# Mutating a nanobody against a nucleotidyltransferase domain protein

The target is a nucleotidyltransferase domain-containing protein from a candidate division Zixibacteria bacterium.

Target sequence: MKTKGQNPKLLDEIVRCIAEAVHPERIILFGSRVRDKSRPDSDYDLVVVYDGPYSKRELDLKIRRLFRPPEFSLDLFILSSTEMERFKHVANTLEREVSENGIVLYG

Starting nanobody, numbered sequentially: QVQLQESGGGLVQAGGSLRLSCAASGNFDVDGVMGWYRQAPGKEREFVAAIGFTDSTNYADSVKGRFTISRDNAKNTVYLQMNSLKPEDTAVYYCASISLDYWGQGTQVTVSS

The two are predicted to dock like this:
Amino acid sequence: MKTKGQNPKLLDEIVRCIAEAVHPERIILFGSRVRDKSRPDSDYDLVVVYDGPYSKRELDLKIRRLFRPPEFSLDLFILSSTEMERFKHVANTLEREVSENGIVLYG
Amino acid sequence: QVQLQESGGGLVQAGGSLRLSCAASGNFDVDGVMGWYRQAPGKEREFVAAIGFTDSTNYADSVKGRFTISRDNAKNTVYLQMNSLKPEDTAVYYCASISLDYWGQGTQVTVSS
């Protein structure tokens, strides 16, 4: 995998691999890379909305094993559809930040 | 060499419509995650719309209900349909990959009152 500054499709590749491996409900990009492009080499902040049988920890490990990411930083947050709906209007929650300011990449 | 080329901008009266196009060339496909951004004079560039892998769409609140992003993978082109235009929509509009490593040159949209 090329470095993130040299691969315009790196985020697309990350999203495709996650979707194929774990079949989430959605994958959402949020944080500085969504609304502010002045920070090269910033982490990718991804929310994976997942309703399958793996626990959050199991899913986190499964996803991180897909990449062996030597050349990029990935901040991964796993939420259920229920958590998204319950908290999307609640101040100071990740769910609200993601619902209001995230970009749905998959799902 | 990857190039994104925006077109379709111009001068339009408030309430009017424009359709922007973003054609990609080289070894760059628009079938991934693509977006539109805009920058008004003296302001920071802001997000307008994005389209994801499964054609999920995302819009800034200021344009939701008025703008529609789409793409035609066979033509390697992304579109932004802009309806019910307001003077506040006046800006240079840019097509970009979500990685933000590749940008078009921009196309000017001017909405007169």

Nothing here was measured: all structures and effects on binding are computed predictions.

## Trial 1: N58->L

The first mutation is N58->L in CDR2. The starting design has no reliable pose, so N58 has no assignable partners. Predicted target engagement falls. The variant cannot be placed confidently either, leaving the decline unexplained, and the starting design remains the parent sequence.

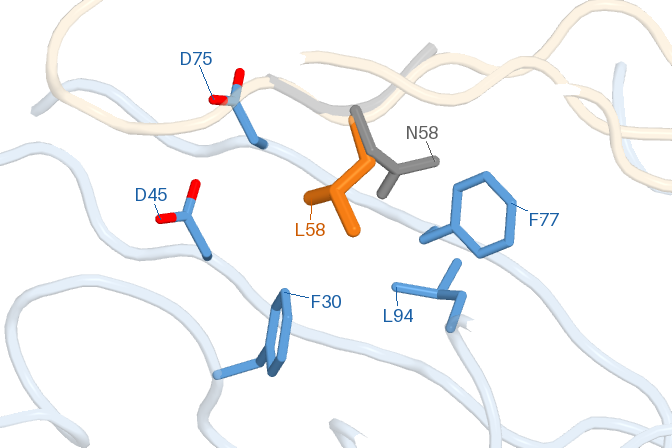
N58->L near target F30, D45, D75, F77 and L94, with the old binder overlaid on the new pose (old side chain gray, new orange, target blue). Each close-up shows one of several predicted models, with close polar atoms joined by dashes; the description keeps to bonds found in a majority of the models.

## Trial 2: D101->G

D101->G removes an acidic CDR3 side chain whose contacts are likewise uncertain. The predicted outcome is an improvement, and the mutation joins the parent sequence. A pose emerges in which G101 grazes the target's R33, S38, R39 and P40. Nearby arginines might be expected to welcome aspartate, so glycine's small size or flexibility may matter more than charge.

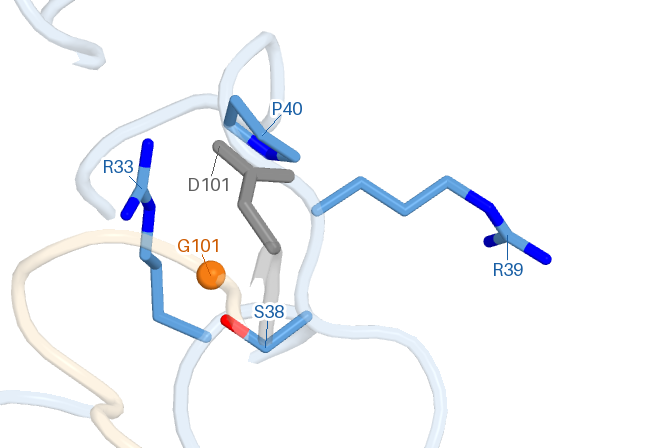
D101->G beside target R33, S38, R39 and P40, with the old binder overlaid on the new pose.

## Trial 3: F53->T

F53->T replaces a CDR2 ring that rests on the target's L11, D12 and L105. The model's verdict is destabilizing for binding, and F53 stays. The variant has no dependable pose, plausibly because threonine is too short to bridge the helix and strand carrying those leucines.

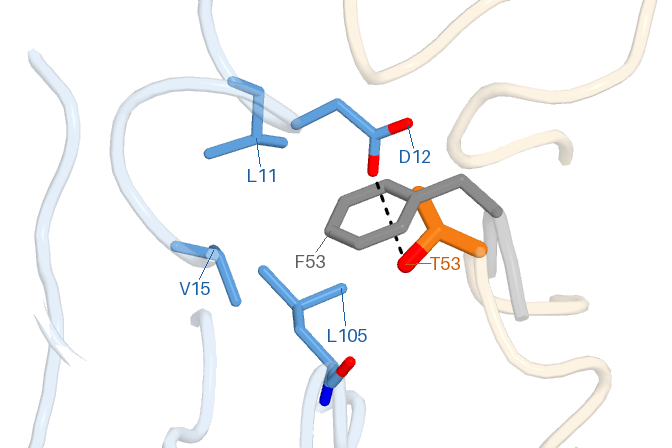
F53->T with target L11, D12, V15 and L105.

## Trial 4: D31->N

D31->N neutralizes a CDR1 residue that only brushes the target's K9. The variant is predicted to be a far worse binder and is dropped. Its placement becomes uncertain. Since asparagine nearly matches aspartate in shape, lost attraction to the lysine is a likely cause.

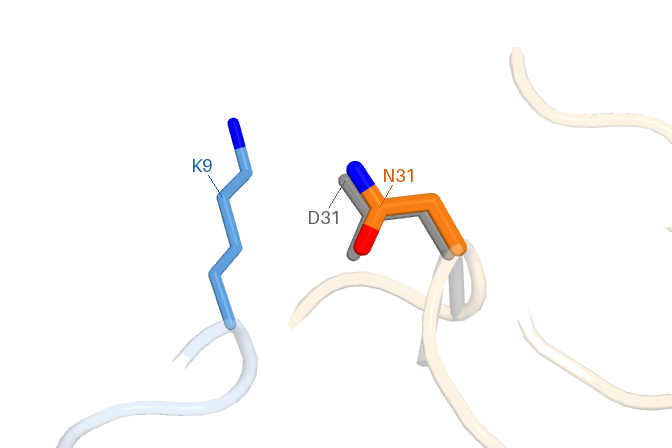
D31->N near target K9, with the variant overlaid on the earlier pose.

## Trial 5: S56->I

In CDR2, S56 hydrogen-bonds to the backbone of the target's V104. With S56->I, predicted recognition improves greatly, and the mutation is kept. I56 lies against target Y106, while binder V33, F47 and L100 gain packing on target L105, I103 and G5, respectively. Nonpolar contact along this strand seems worth more than the serine's hydrogen bond.

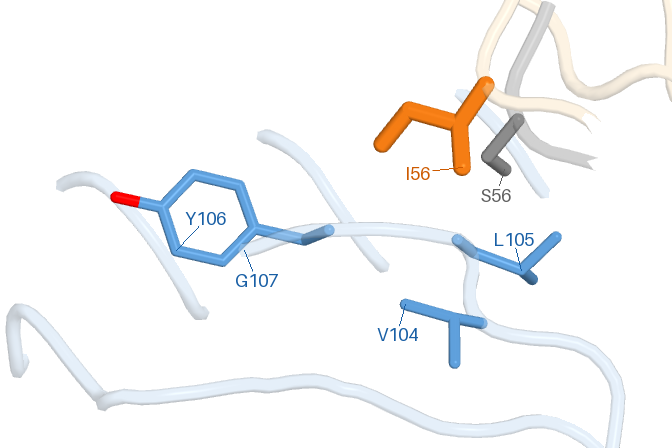
S56->I with target V104, L105, Y106 and G107.

## Trial 6: F53->Y/G101->W

Binder F53 now covers target L11, D12, V15 and L105, while G101 skims R33 and the S38–P40 stretch. Introducing F53->Y/G101->W gives much looser predicted binding, so neither is kept.

Y53 shifts onto target V15 and R16, leaving both leucines. W101 packs against R33, S38 and R39 and hydrogen-bonds to S38, but binder Y37 and I98 lose their packing on target V34 and R33. Either mutation could be responsible, and even a new salt bridge from binder R45 to target D36 does not compensate.

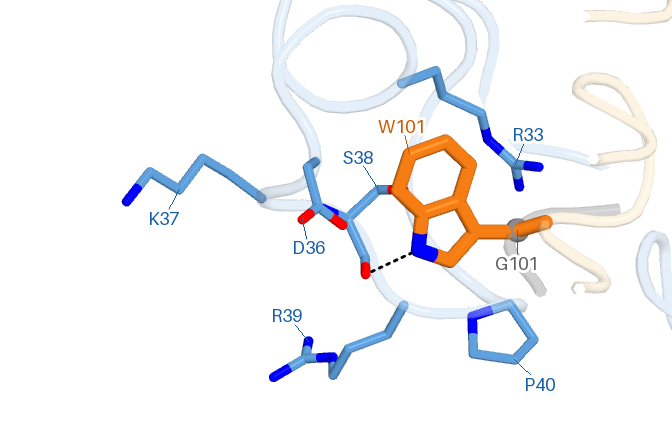
G101->W with target R33, D36, K37, S38, R39 and P40.

## Trial 7: I98->F

I98->F enlarges a CDR3 residue that packs against the target's R33 and makes a backbone hydrogen bond to it. Modelled engagement drops sharply, and I98 stays. F98 settles on target L29 and I103 instead. CDR1 gains contacts, but binder F53 leaves target L11 and L105, suggesting that the ring pushes the nanobody out of a better fit.

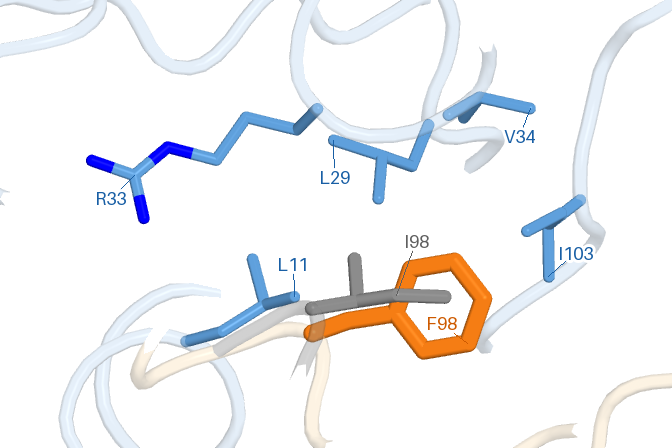
I98->F with target L11, L29, R33, V34 and I103.

## Trial 8: F53->T

F53->T is now tried with I56 present, again removing the ring from target L11, D12, V15 and L105. The computed outcome is a decline, leaving the parent sequence unchanged. This time a pose survives, with T53 touching and hydrogen-bonding to D12. That polar contact apparently cannot replace coverage of three hydrophobic residues.

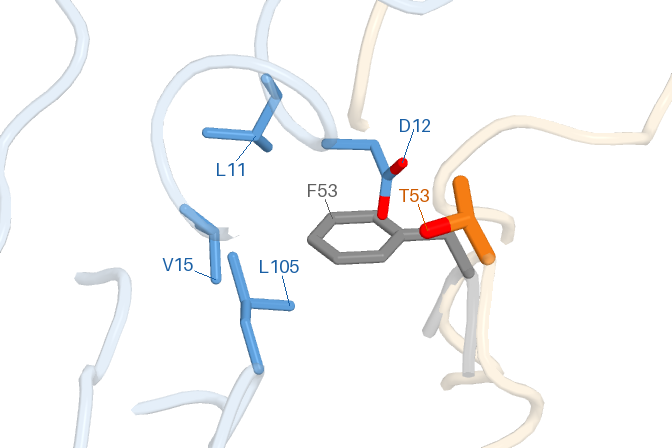
F53->T with target L11, D12, V15 and L105.

## Trial 9: N58->L

N58->L returns with a defined setting: binder N58 leans on target I103 and hydrogen-bonds to the V104 backbone. The prediction is strongly destabilizing for binding, and N58 is retained. No trustworthy pose remains. Leucine is similar in size but cannot make that hydrogen bond, which may be what aligns CDR2 with the strand.

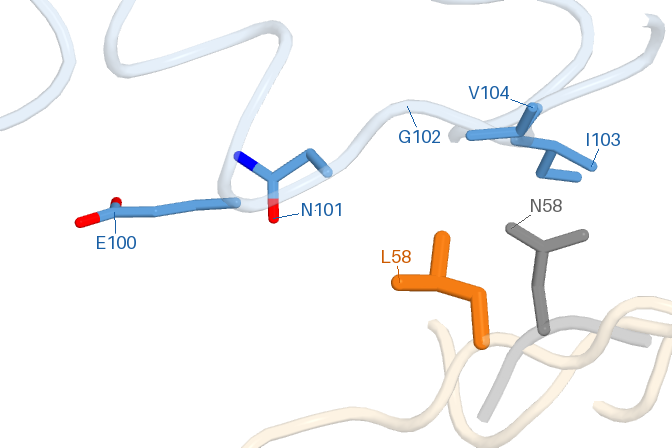
N58->L with target E100, N101, G102, I103 and V104.

## Trial 10: F53->K/G101->Q

F53->K/G101->Q puts a charge where the binder covers target L11, D12, V15 and L105, and a polar side chain where it skirts R33 and S38–P40. The model expects a much weaker binder, and both are discarded. The pose is unresolved. Lysine probably suits the hydrophobic patch poorly, though glutamine may share the blame.

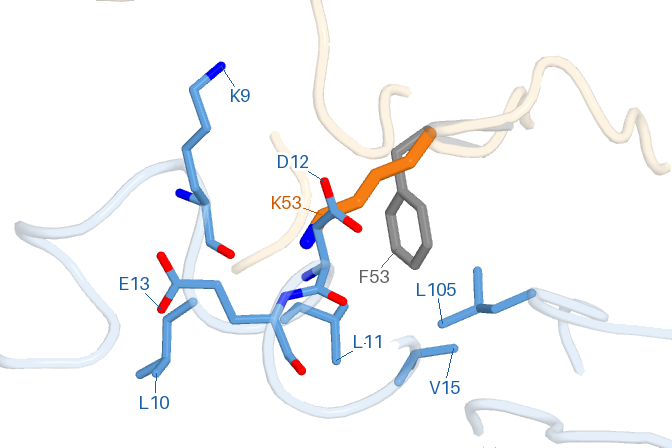
F53->K near target K9–E13, V15 and L105, with the variant overlaid on the earlier pose.

## Trial 11: S99->Q

S99 in CDR3 forms backbone hydrogen bonds with the target's R33 and Y44. With S99->Q, predicted recognition deteriorates, so serine stays. Q99 keeps both bonds, adds one to the target's P8 backbone and touches L11, while binder L100 loses target G5. The contacts do not clearly explain the decline.

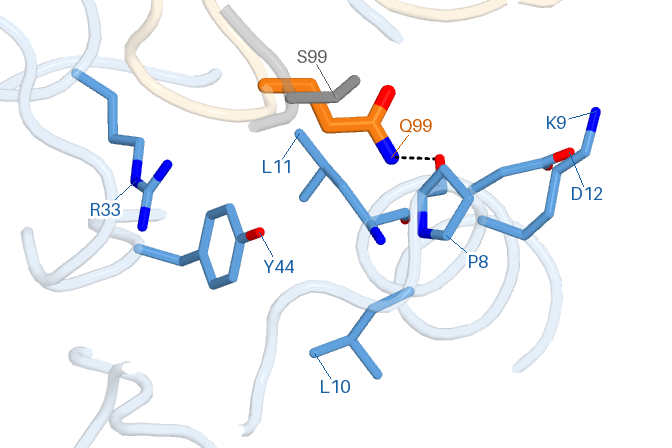
S99->Q with target P8–D12, R33 and Y44.

## Trial 12: F28->I/G52->A

Neither F28 in CDR1 nor G52 in CDR2 contacts the target consistently. Introducing F28->I/G52->A gives tighter predicted binding, and both enter the parent sequence. I28 still has no steady partner, but A52 meets target L105, and binder T54 gains a hydrogen bond to that leucine's backbone. The added methyl may fill a small gap, although neither mutation is tested alone.

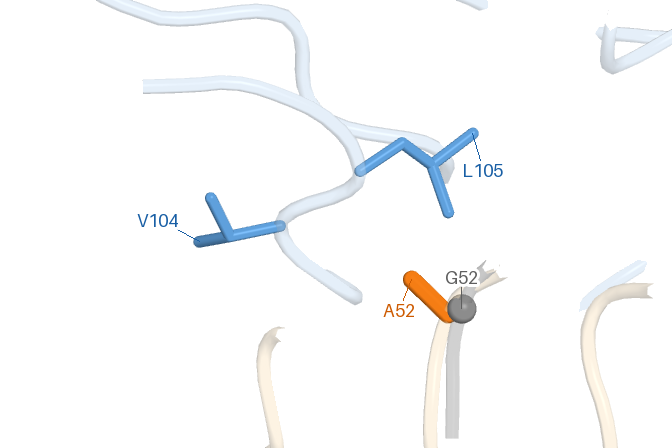
G52->A with target V104 and L105.

## Trial 13: N58->D

N58->D changes an amide to a carboxylate where the binder meets target I103 and the V104 backbone. Predicted engagement is greatly reduced, and the mutation is rejected. D58 only grazes target G102 and I103. Like leucine, aspartate lacks a side-chain hydrogen-bond donor, so the amide NH₂ is probably what this site needs.

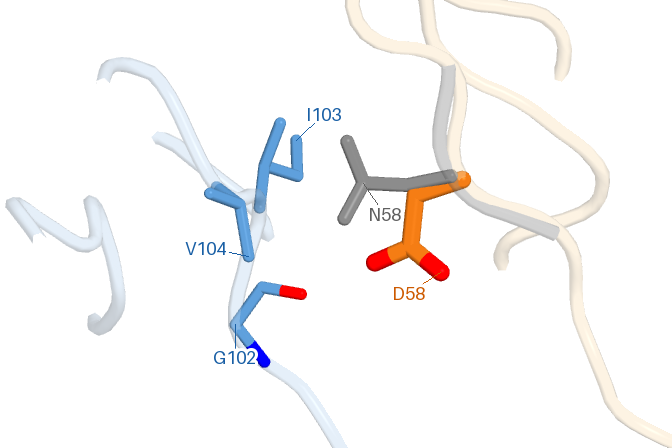
N58->D with target G102, I103 and V104.

## Trial 14: D29->P

D29->P alters a CDR1 residue in faint contact with the target's K9. The predicted outcome is essentially no change, and the parent sequence keeps D29. P29 rests against target P8, perhaps trading one marginal contact for another. This aspartate's charge appears less important than that of binder D31.

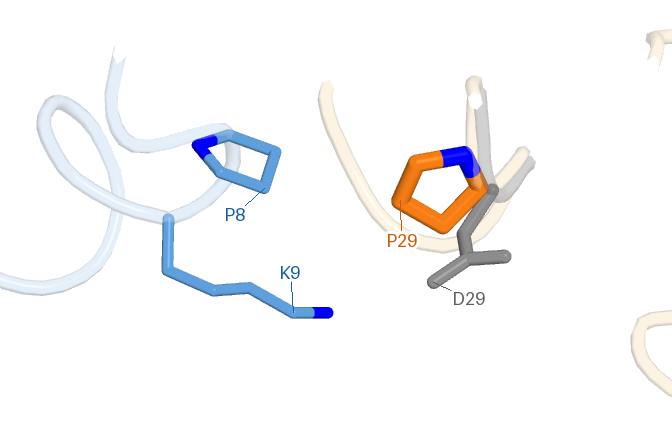
D29->P with target P8 and K9.

## Trial 15: I56->S/G101->D

I56->S/G101->D restores two starting residues. Binder I56 currently packs on target V104 and Y106, and G101 lightly touches R33 and S38–P40. The computed verdict is heavily destabilizing for binding, so neither reversal is kept. S56 scarcely reaches V104, D101 makes only glancing contacts, and binder Y102 and W103 lose target P40 and S38. Both sides of the interface seem to loosen.

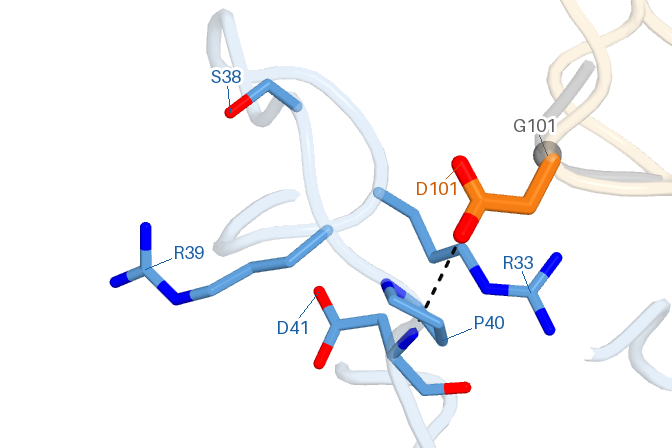
G101->D with target R33, S38, R39, P40 and D41.

## Trial 16: S99->W/Y102->Q

S99->W/Y102->Q changes two CDR3 residues: S99, backbone-bonded to target R33 and Y44, and Y102, resting on target P40. The variant is predicted to bind less well and is set aside. W99 reaches target L10, L11, Y44 and L74 but loses the R33 bond, and Q102 finds no steady partner. Binder R45 and W103 also leave target D36. The weakened hold on this loop may outweigh the new packing, with neither mutation isolated as the cause.

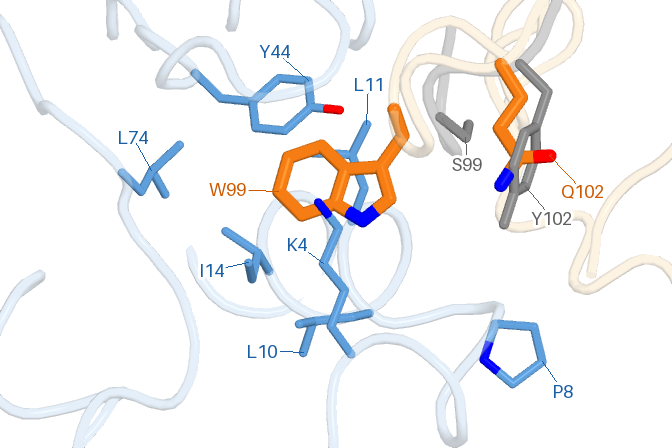
S99->W/Y102->Q with target K4, P8, L10, L11, I14, Y44 and L74.

## Trial 17: G101->D

G101->D alone returns aspartate to the position bordering target R33 and S38–P40. Predicted recognition worsens, and glycine stays. D101 hydrogen-bonds to target S38, but binder I98, Y102 and W103 lose their contacts with R33, P40 and the S38 backbone, respectively. Glycine probably lets these neighbors sit close. The decline is smaller than in trial 15, suggesting that I56->S also contributed there.

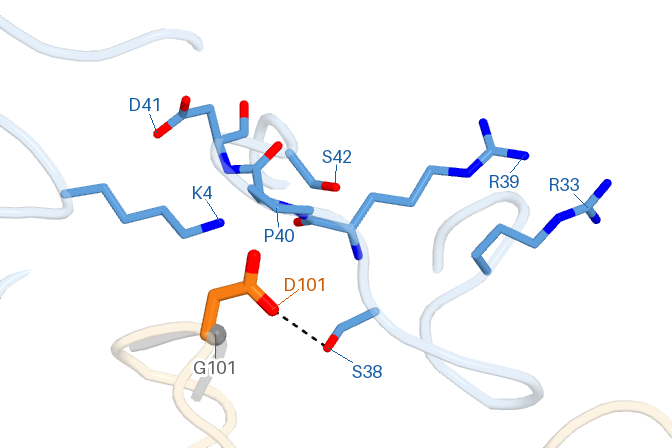
G101->D with target K4, R33 and S38–S42.

## The final design and what the target favors

The best design comes from trial 12 and carries F28->I/G52->A/S56->I/D101->G. It is predicted to bind far better than the start, with a confidently modelled interface.

Final sequence: QVQLQESGGGLVQAGGSLRLSCAASGNIDVDGVMGWYRQAPGKEREFVAAIAFTDITNYADSVKGRFTISRDNAKNTVYLQMNSLKPEDTAVYYCASISLGYWGQGTQVTVSS

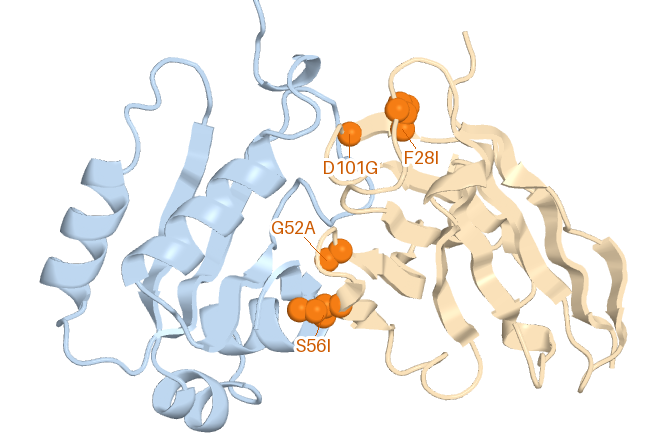
The whole final complex, target pale blue and nanobody pale orange, with side chains that differ from the start as orange spheres.

Along the target's I103–Y106 strand and neighboring helix, the predictions favor nonpolar packing supported by hydrogen bonds to the backbone. Binder F53 spans target L11, V15 and L105, I56 covers V104 and Y106, and the small A52 fits against L105. Binder N58 and T54 bond to the backbones of target V104 and L105. Nearby, position 31 prefers an acid, which forms a salt bridge with target K9 in the final model.

At the target's R33–P40 loop, the predictions favor I98, a small S99 and G101, with binder Y102 on target P40 and framework Y37, R45 and W103 against V34, D36 and S38.

They disfavor losing the amide at binder position 58 or the charge at 31, a small polar residue at 53, and larger side chains at 98, 99 or 101. Added contacts are a poor guide when they displace existing ones.